# An antibody Fv against a bacterial lysozyme

The target is a bacterial lysozyme, and the binder is an antibody Fv made of VH and VL chains.

Target sequence: MDYQPQYLVAEKLLRDHEGEVKNARGRHIAYKCPAGKITVGVGRNLEDLGLSDDEVSYLLKNDIKRVEQELKSNFSFYDRLNASRKAVLIDMCFNIGLPKILLFENMIQALEGGDFDRAADEMLDSRWAKQVGRRADRLSAIMRSES

Starting binder: VH: DVQLQESGPSLVKPSQTLSLTCSVTGDSRKNGYVSWIRKFPGNRLEYMGYVTKNGETFYNPSLKSRISITRDTSKNQYYLDLNSVTTEDTATYYCANSGGKYWGQGTLVTVSA VL: DIVLTQSPATLSVTPGNSVSLSCRASQSVGLSLHWYQQKSHESPRLLIKYASILASGIPSRFSGSGSGTDFTLSINSVETEDFGMYFCQQRATDNHTFGGGTKLEIK

Computed backbone of the complex, before any changes:
């Protein structure tokens, strides 16, 4: 981060003047500014200013890390998966959330046993697969592959 | 559905090896891995370890030098060997699937001179 | 290893009343906390998987809640068939440790 003394002062002033809206867990949530625009954080107008590519990439990186930590915390087999299969689970968990992943009983049992062909079959034998179509086909193919 | 059943001796002398077999019938593809668990007198459960379909194992560190868990895929059988037993190894021994839905009936093994 | 502490050790209840059993983990297990019932001379029976998912065939009077380190098994309107031992198990690590159990007995 470039050193700019006016940025340090401005940051302090903006945090004080613009305010923030957080939920009970201290997470920044969307709110409406006085002009009625959807806003987040320290005065970021999402409707008119939006997000830059760099900001989107930063958020995505953080979301991937959060999802991966959820998977690691719940599945002792996770660290034994290759990178491609880890990415499959991250994509699924990002899409439907950990609570719905936990309902994939047969897929989880196959993953626990290292039976990746069966895990792919169980991914396709689901309501999720019917709803997302080609996404499930692609992810199951990656799960089945050895590389 | 899956059915698991333990078999082996009910009495083993101290210093010998305790050897048990878990026979799996039904849709064995629903096992994931097979675990061994034992229940001591006084209702304490101890996880002993597992073996996966690919032959990967985990052993409880408290048993690591004495325990071996193996399998025979052609017979759909899983084996527990516990070496150098003492009277403290007296317990009911169970095999179970990875999800914990299916358990064998358990077999009581007494270690006594 | 993750230590699971169950409380109380024994819980006496009159059929028809509701109870809650506690399981506390020495470190976070996420949602990978599972509950079993074991009656005399029987194998353990899975009740709840992943903290709150009711296992197939288990009556809806059983429910689970919690995440991380603090977990609760609740039985709404205890029936006579519910008396026995209750164990929690974590499967977040390869050593799938169990709690010490809670005995549910008739008052």

The site spans helices and loops around target Ser73–Arg80 and Leu98–Arg118. Binder residues are marked VH or VL and numbered sequentially along each chain, not by an antibody scheme. All structures and effects on binding here come from computation, not experiment.

At the start, VH sits against target Glu112–Arg118, while VL covers target Asn74, Phe75, Leu102, Leu103 and Glu105. Both chains reach target Arg80. Each design is built on, and compared with, the incumbent, the best binder so far.

## CDR-H1 and the VL contact surface

With VH Gly32→Lys, VL Gly30→Lys and VL Lys49→Gly, the predicted affinity of the binder for the target falls sharply. The complex cannot be modelled reliably, so the new contacts are unknown. Framework VL Lys49 gives up its salt bridge to target Glu105, and the new lysines may crowd places where glycine only grazes the target.

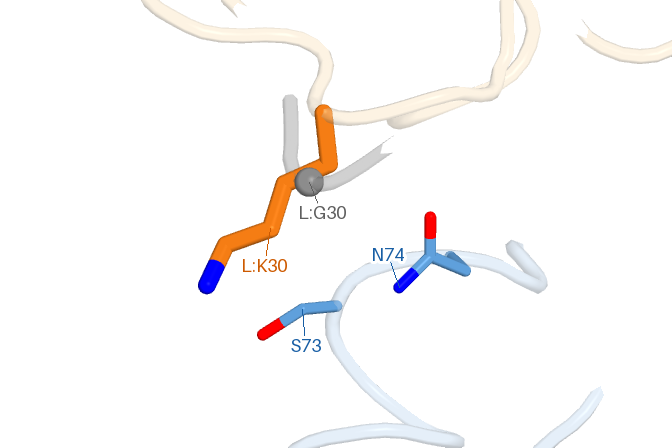
VL Gly30→Lys beside target Ser73 and Asn74, with the old side chain gray, the new one orange and target residues blue. Throughout, dashed lines are the polar contacts of just the one model drawn; some don't hold up in repeat predictions, and the text doesn't count them.

With VH Lys30→Tyr, Gly32→Leu and Asn54→His, the modelled association seems to deteriorate severely. VH Tyr30 gains a hydrogen bond to target Asn106 and packs against target Arg118, while VH His54 preserves the bond to the target Gly114 backbone. VH Leu32 finds no lasting partner. The contacts do not explain the loss, though leucine may be too bulky for this part of CDR-H1.

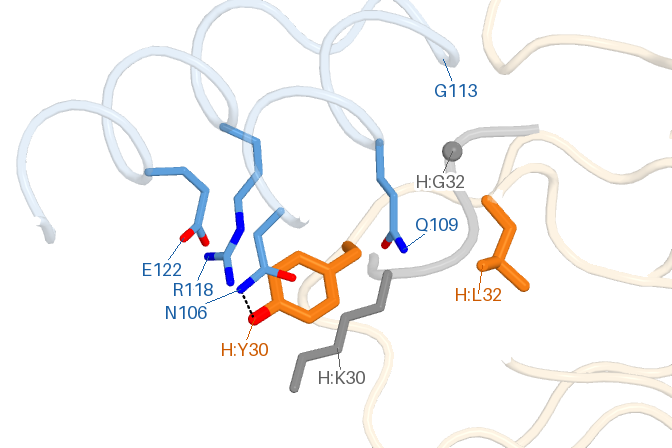
VH Lys30→Tyr and Gly32→Leu near target Asn106, Gln109, Gly113 and Arg118.

## CDR-H2 and the VL loops

The variant with VH Tyr50→Phe, VH Asn54→Arg and VL Asp94→Glu roughly keeps its predicted affinity, and the incumbent stays. The VH side chains trade hydrogen bonds to target Arg80 and Gly114 for packing alone. VL Glu94 retains the salt bridge to target Arg80 but drops the bond to target Ser76. These hydrogen bonds appear replaceable.

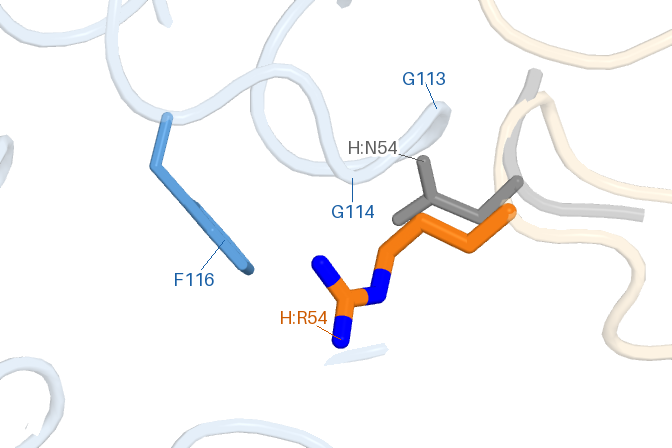
VH Asn54→Arg beside target Gly113, Gly114 and Phe116.

With VL Ile53→Phe and Arg91→Asn, the computed affinity falls. VL Phe53 still rests on target Leu102 and Leu103 and adds target Pro99, while VL position 91 stays peripheral. However, VL Tyr50 loses its packing against target Phe75, as does VH Asn54 against target Gly114. The larger ring may win its extra contact by disturbing the fit elsewhere.

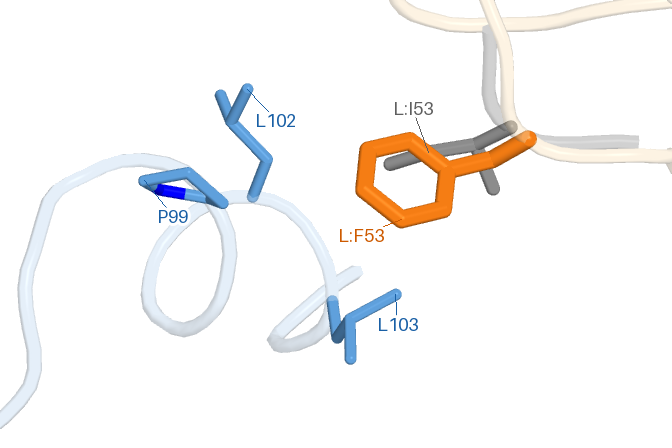
VL Ile53→Phe with target Pro99, Leu102 and Leu103.

## Around target Gln109–Asp115 and Asn74

With VH Gly32→Pro, VH Lys53→Ile and VL Gly30→Ala, the modelled association seems to improve, and this design becomes the incumbent. Where the glycines made only glancing contact, VH Pro32 packs against target Gln109 and Ala110, and VL Ala30 against target Ser73. VH Ile53 forfeits the salt bridge to target Asp115 and the backbone bond to target Gly113. Compact packing and stiffer loops may outweigh those losses, though no single substitution can be credited.

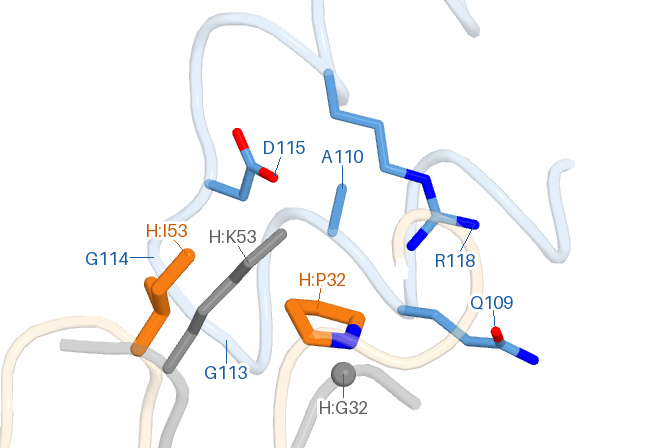
VH Gly32→Pro and Lys53→Ile near target Gln109, Ala110, Gly113 and Asp115.

The VH Tyr33→Ala, Tyr50→Glu and Ser98→Ile variant loses much of its predicted affinity. VH Ala33 touches target Gly113, whereas the ring lay on target Glu112. VH Glu50 scarcely reaches target Arg80 despite its complementary charge, and the hydrogen bond there disappears. VH Ile98 packs against target Glu112 in place of serine's hydrogen bond, possibly covering the carboxylate without supplying a polar partner.

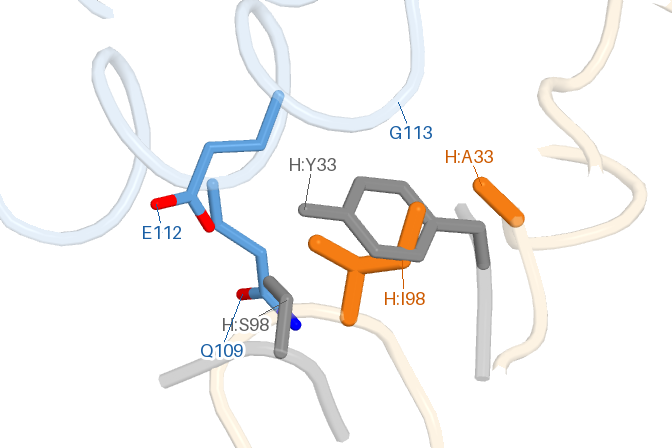
VH Ser98→Ile and Tyr33→Ala beside target Gln109, Glu112 and Gly113.

With VH Asn31→Leu, VH Ser98→Ala and VL Ser32→Thr, the expected affinity falls steeply. No trustworthy placement of the binder emerges. Alanine lacks the hydroxyl that VH Ser98 offers target Glu112, and threonine adds a branch where VL Ser32 fits against target Asn74. Either could matter, as could the change at VH Asn31, which only brushes target Arg118.

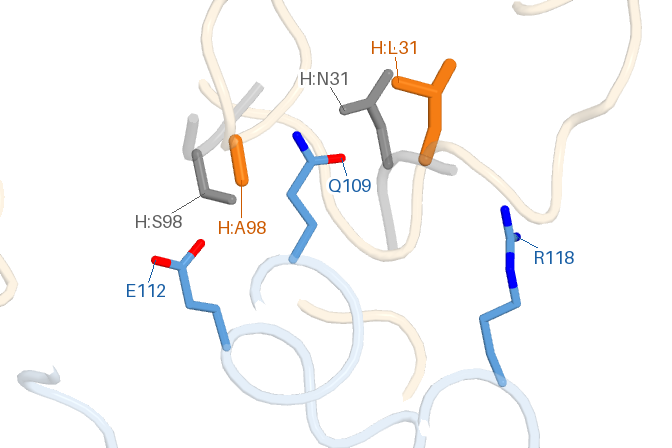
VH Ser98→Ala and Asn31→Leu with target Gln109, Glu112 and Arg118.

With VH Arg29→His, VH Tyr33→Phe and VL Tyr50→Phe, the computed association seems to hold, and the substitutions are not carried forward. VH Phe33 still covers target Glu112, and VL Phe50 still lies on target Phe75 and Leu102, suggesting that the rings matter more than their hydroxyls in this incumbent. VH His29 loses the backbone bond to target Arg118 at no evident net cost.

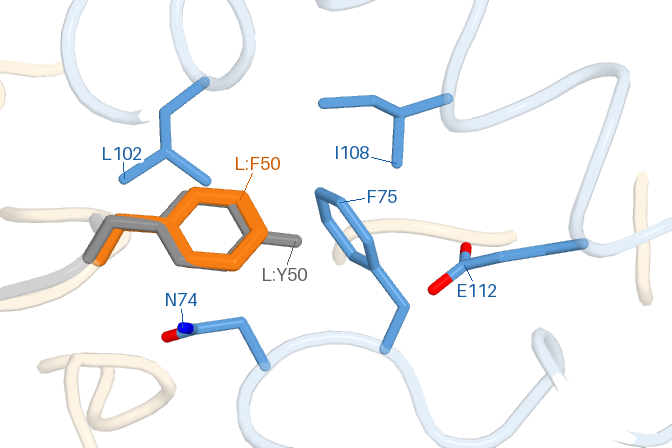
VL Tyr50→Phe among target Asn74, Phe75, Leu102 and Ile108.

The variant with VH Pro32→Phe, VH Ile53→Glu and VL Ala92→Pro suffers a large loss of predicted affinity. VH Phe32 abandons proline's packing against target Gln109 and Ala110. VH Glu53 recovers the backbone bond to target Gly113 but brings a negative charge close to target Asp115, where repulsion is likely. VL Pro92 remains marginal to the interface, though it may reshape CDR-L3.

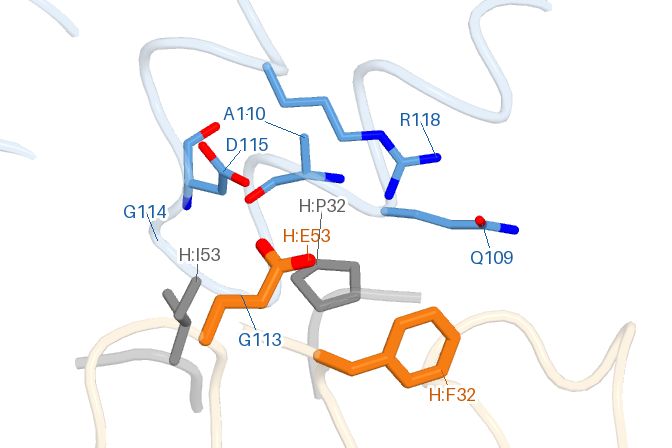
VH Ile53→Glu and Pro32→Phe near target Gln109, Ala110, Gly113 and Asp115.

With VL Ser32→Leu and Thr93→Val, the computed affinity falls heavily, and the model settles on no dependable complex. In the incumbent, VL Ser32 nestles against target Asn74, while VL Thr93 only skims target Ser76. Together with the earlier threonine design, this suggests little spare room at VL position 32, although neither design isolates it.

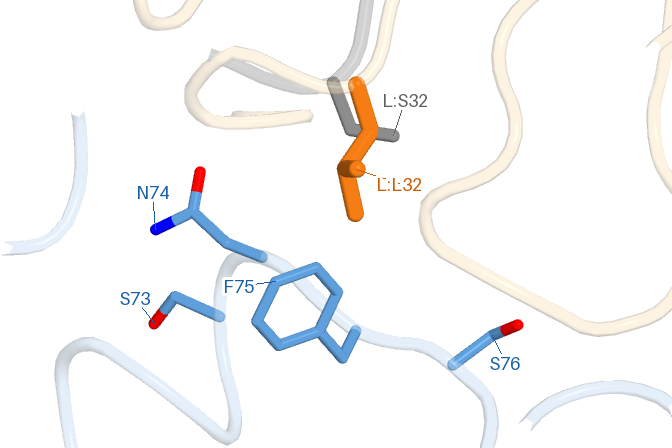
VL Ser32→Leu beside target Ser73, Asn74, Phe75 and Ser76.

## CDR-H2, CDR-H1 and CDR-L1

With VH Thr52→Asp and VL Arg91→Gly, the predicted association seems to improve, making this the incumbent. VH Asp52 packs against target Gly113 as threonine did, and VL position 91 remains barely in contact. Elsewhere, VL Ser32 gains a hydrogen bond to the target Asn74 backbone, while VH Glu56 loses its salt bridge to target Arg80. Removing the bulky arginine may let VL settle, but the contacts give no clear explanation.

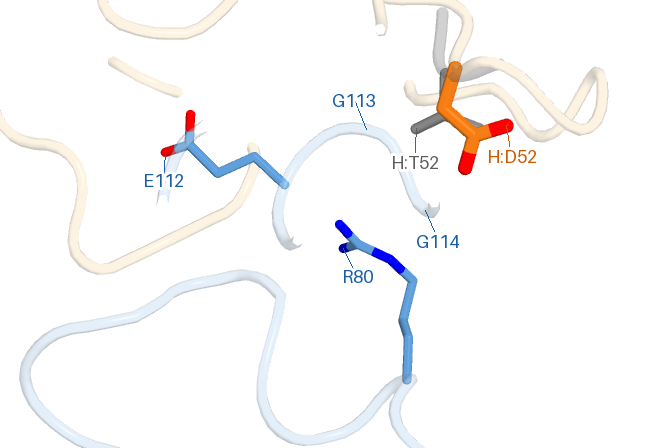
VH Thr52→Asp with target Arg80, Glu112, Gly113 and Gly114.

The VH Pro32→Leu and VL Ala30→Tyr variant loses predicted affinity. VH Pro32 rests on target Ala110 and Gly113 in the incumbent, whereas leucine holds no stable contact. VL Tyr30 packs against target Ser73, which alanine already reaches. Again, a large side chain at VH position 32 seems unable to take proline's place.

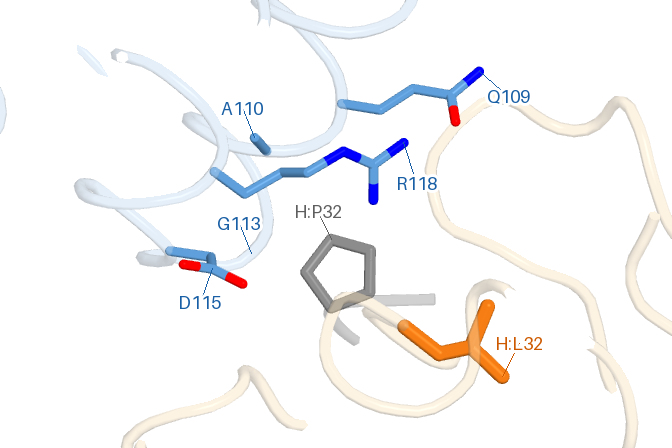
VH Pro32→Leu near target Gln109, Ala110 and Gly113.

With VH Gly55→Asp, VH Phe58→Ser and VL Ala30→Gly, the modelled affinity falls. Neither VH position engages the target consistently before or after, so any effect there is probably indirect. VL Gly30 lacks the methyl that packed against target Ser73. New hydrogen bonds, from VH Tyr33 to target Glu112 and VL His96 to target Ser76, apparently do not compensate.

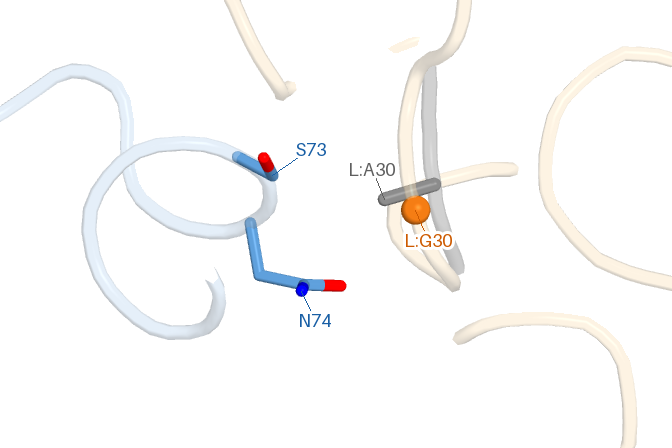
VL Ala30→Gly beside target Ser73 and Asn74.

## CDR-H3 and CDR-L3 at target Glu112

With VH Ser98→Ile, VL Asp94→Leu and VL His96→Lys, the computed association seems to improve, and the design takes over as incumbent. VH Ile98 exchanges hydrogen bonds to target Gln109 and Glu112 for packing against the latter, which gains a salt bridge from VL Lys96. VL Leu94 replaces a salt bridge to target Arg80 with packing against target Ser76 and Arg80. VH Tyr33 leaves target Glu112 to lie on target Gln109 and Ala110 and hydrogen-bond to target Asp115.

VH Ile98 also appears in an earlier, much poorer design. Here the lysine may satisfy the carboxylate that isoleucine covers, but this design also retains VH Tyr33 and Tyr50, so the cause is not isolated.

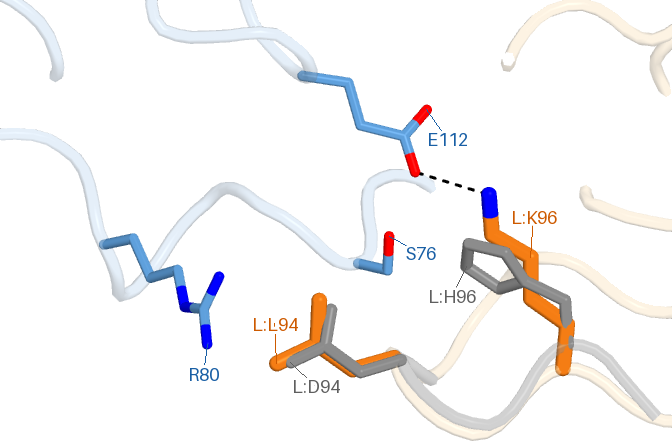
VL Asp94→Leu and His96→Lys with target Ser76, Arg80 and Glu112.

The variant with VH Tyr33→Phe, VH Ile98→Thr and VL Val29→Lys loses a great deal of predicted affinity. VH Phe33 cannot hydrogen-bond to target Asp115 and no longer packs against target Gln109 and Ala110. VH Asn97 also loses its bond to target Gln109. VH Thr98 still meets target Glu112, and VL Lys29 stays peripheral. Phenylalanine seemed tolerable at VH position 33 earlier, so the hydroxyl may matter only now that it reaches target Asp115.

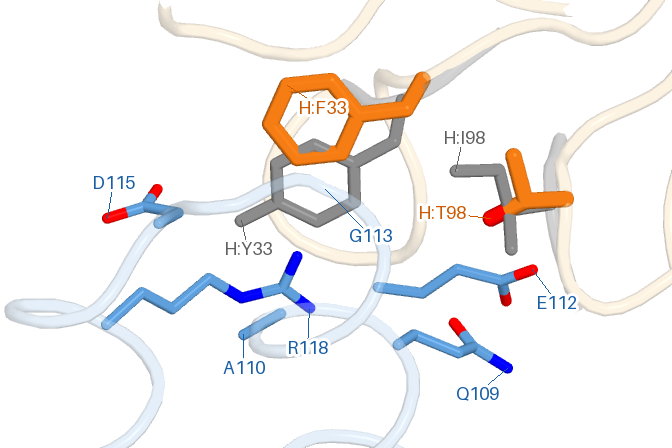
VH Tyr33→Phe and Ile98→Thr near target Gln109, Ala110, Glu112 and Asp115.

## VL against target Leu98–Glu105

With VL Leu31→Tyr and Lys49→Arg, the predicted affinity stays about where it was, and the incumbent is retained. VL Tyr31 keeps the backbone bond to target Asn74 while shifting its packing from target Leu102 to target Asn74 and Leu98. VL Arg49 preserves the salt bridge to target Glu105 and adds a bond to the target Leu102 backbone. The new residues appear to do much the same work as the old.

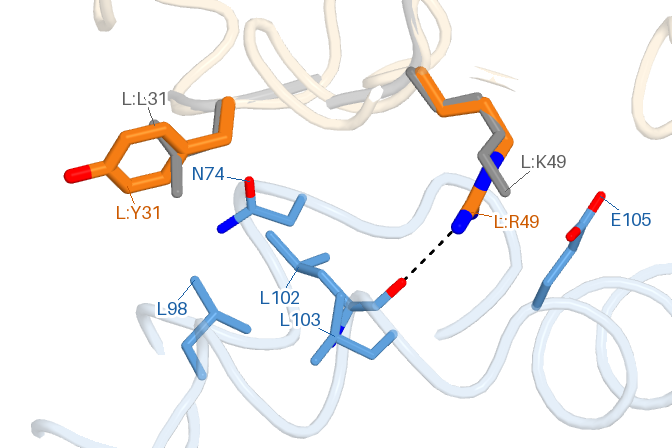
VL Leu31→Tyr and Lys49→Arg among target Asn74, Leu98, Leu102 and Glu105.

## The whole interface

The best design carries VH Gly32→Pro, Thr52→Asp, Lys53→Ile and Ser98→Ile, with VL Gly30→Ala, Arg91→Gly, Asp94→Leu and His96→Lys. It is predicted to bind far better than the starting Fv, and its interface is modelled with confidence.

Final binder: VH: DVQLQESGPSLVKPSQTLSLTCSVTGDSRKNPYVSWIRKFPGNRLEYMGYVDINGETFYNPSLKSRISITRDTSKNQYYLDLNSVTTEDTATYYCANIGGKYWGQGTLVTVSA VL: DIVLTQSPATLSVTPGNSVSLSCRASQSVALSLHWYQQKSHESPRLLIKYASILASGIPSRFSGSGSGTDFTLSINSVETEDFGMYFCQQGATLNKTFGGGTKLEIK

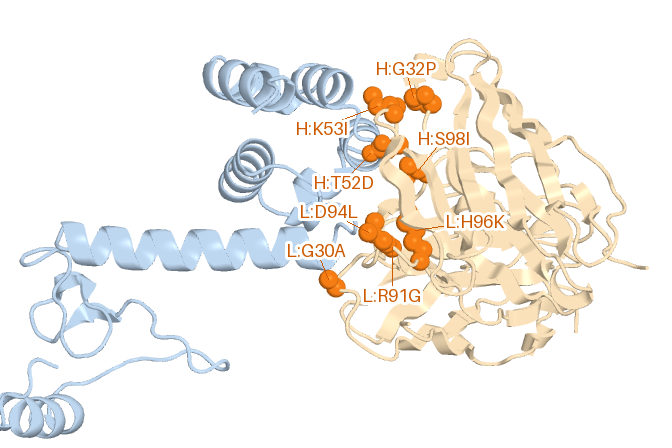
The whole final complex, with the target pale blue, the binder pale orange and side chains that differ from the start as orange spheres.

Because substitutions come in groups, preferences at single positions are inferences. Along target Gln109–Asp115, the predictions favor a compact proline at VH 32 and a tyrosine at VH 33 that both packs and hydrogen-bonds. Target Glu112 appears to want a polar partner, either VH Ser98 or, beside nonpolar VH Ile98, the positive VL Lys96. VH Asp52, Ile53 and Asn54 hold target Gly113–Asp115 through packing and bonds to its backbone. Target Arg80 is served by VH Tyr50, the VH Thr57 backbone and VL Leu94, with no need for a salt bridge.

At target Ser73 and Asn74, the predictions favor small residues: VL Ala30 and Ser32, with VL Gly91 nearby. Target Phe75, Leu102 and Leu103 suit an aromatic ring at VL 50 flanked by VL Leu31 and Ile53, and target Glu105 suits a positive charge at VL 49. The predictions argue against bulky residues at VH 32, enlarging VL Ser32, an acid at VH 53 beside target Asp115, and covering target Glu112 without giving its charge a partner.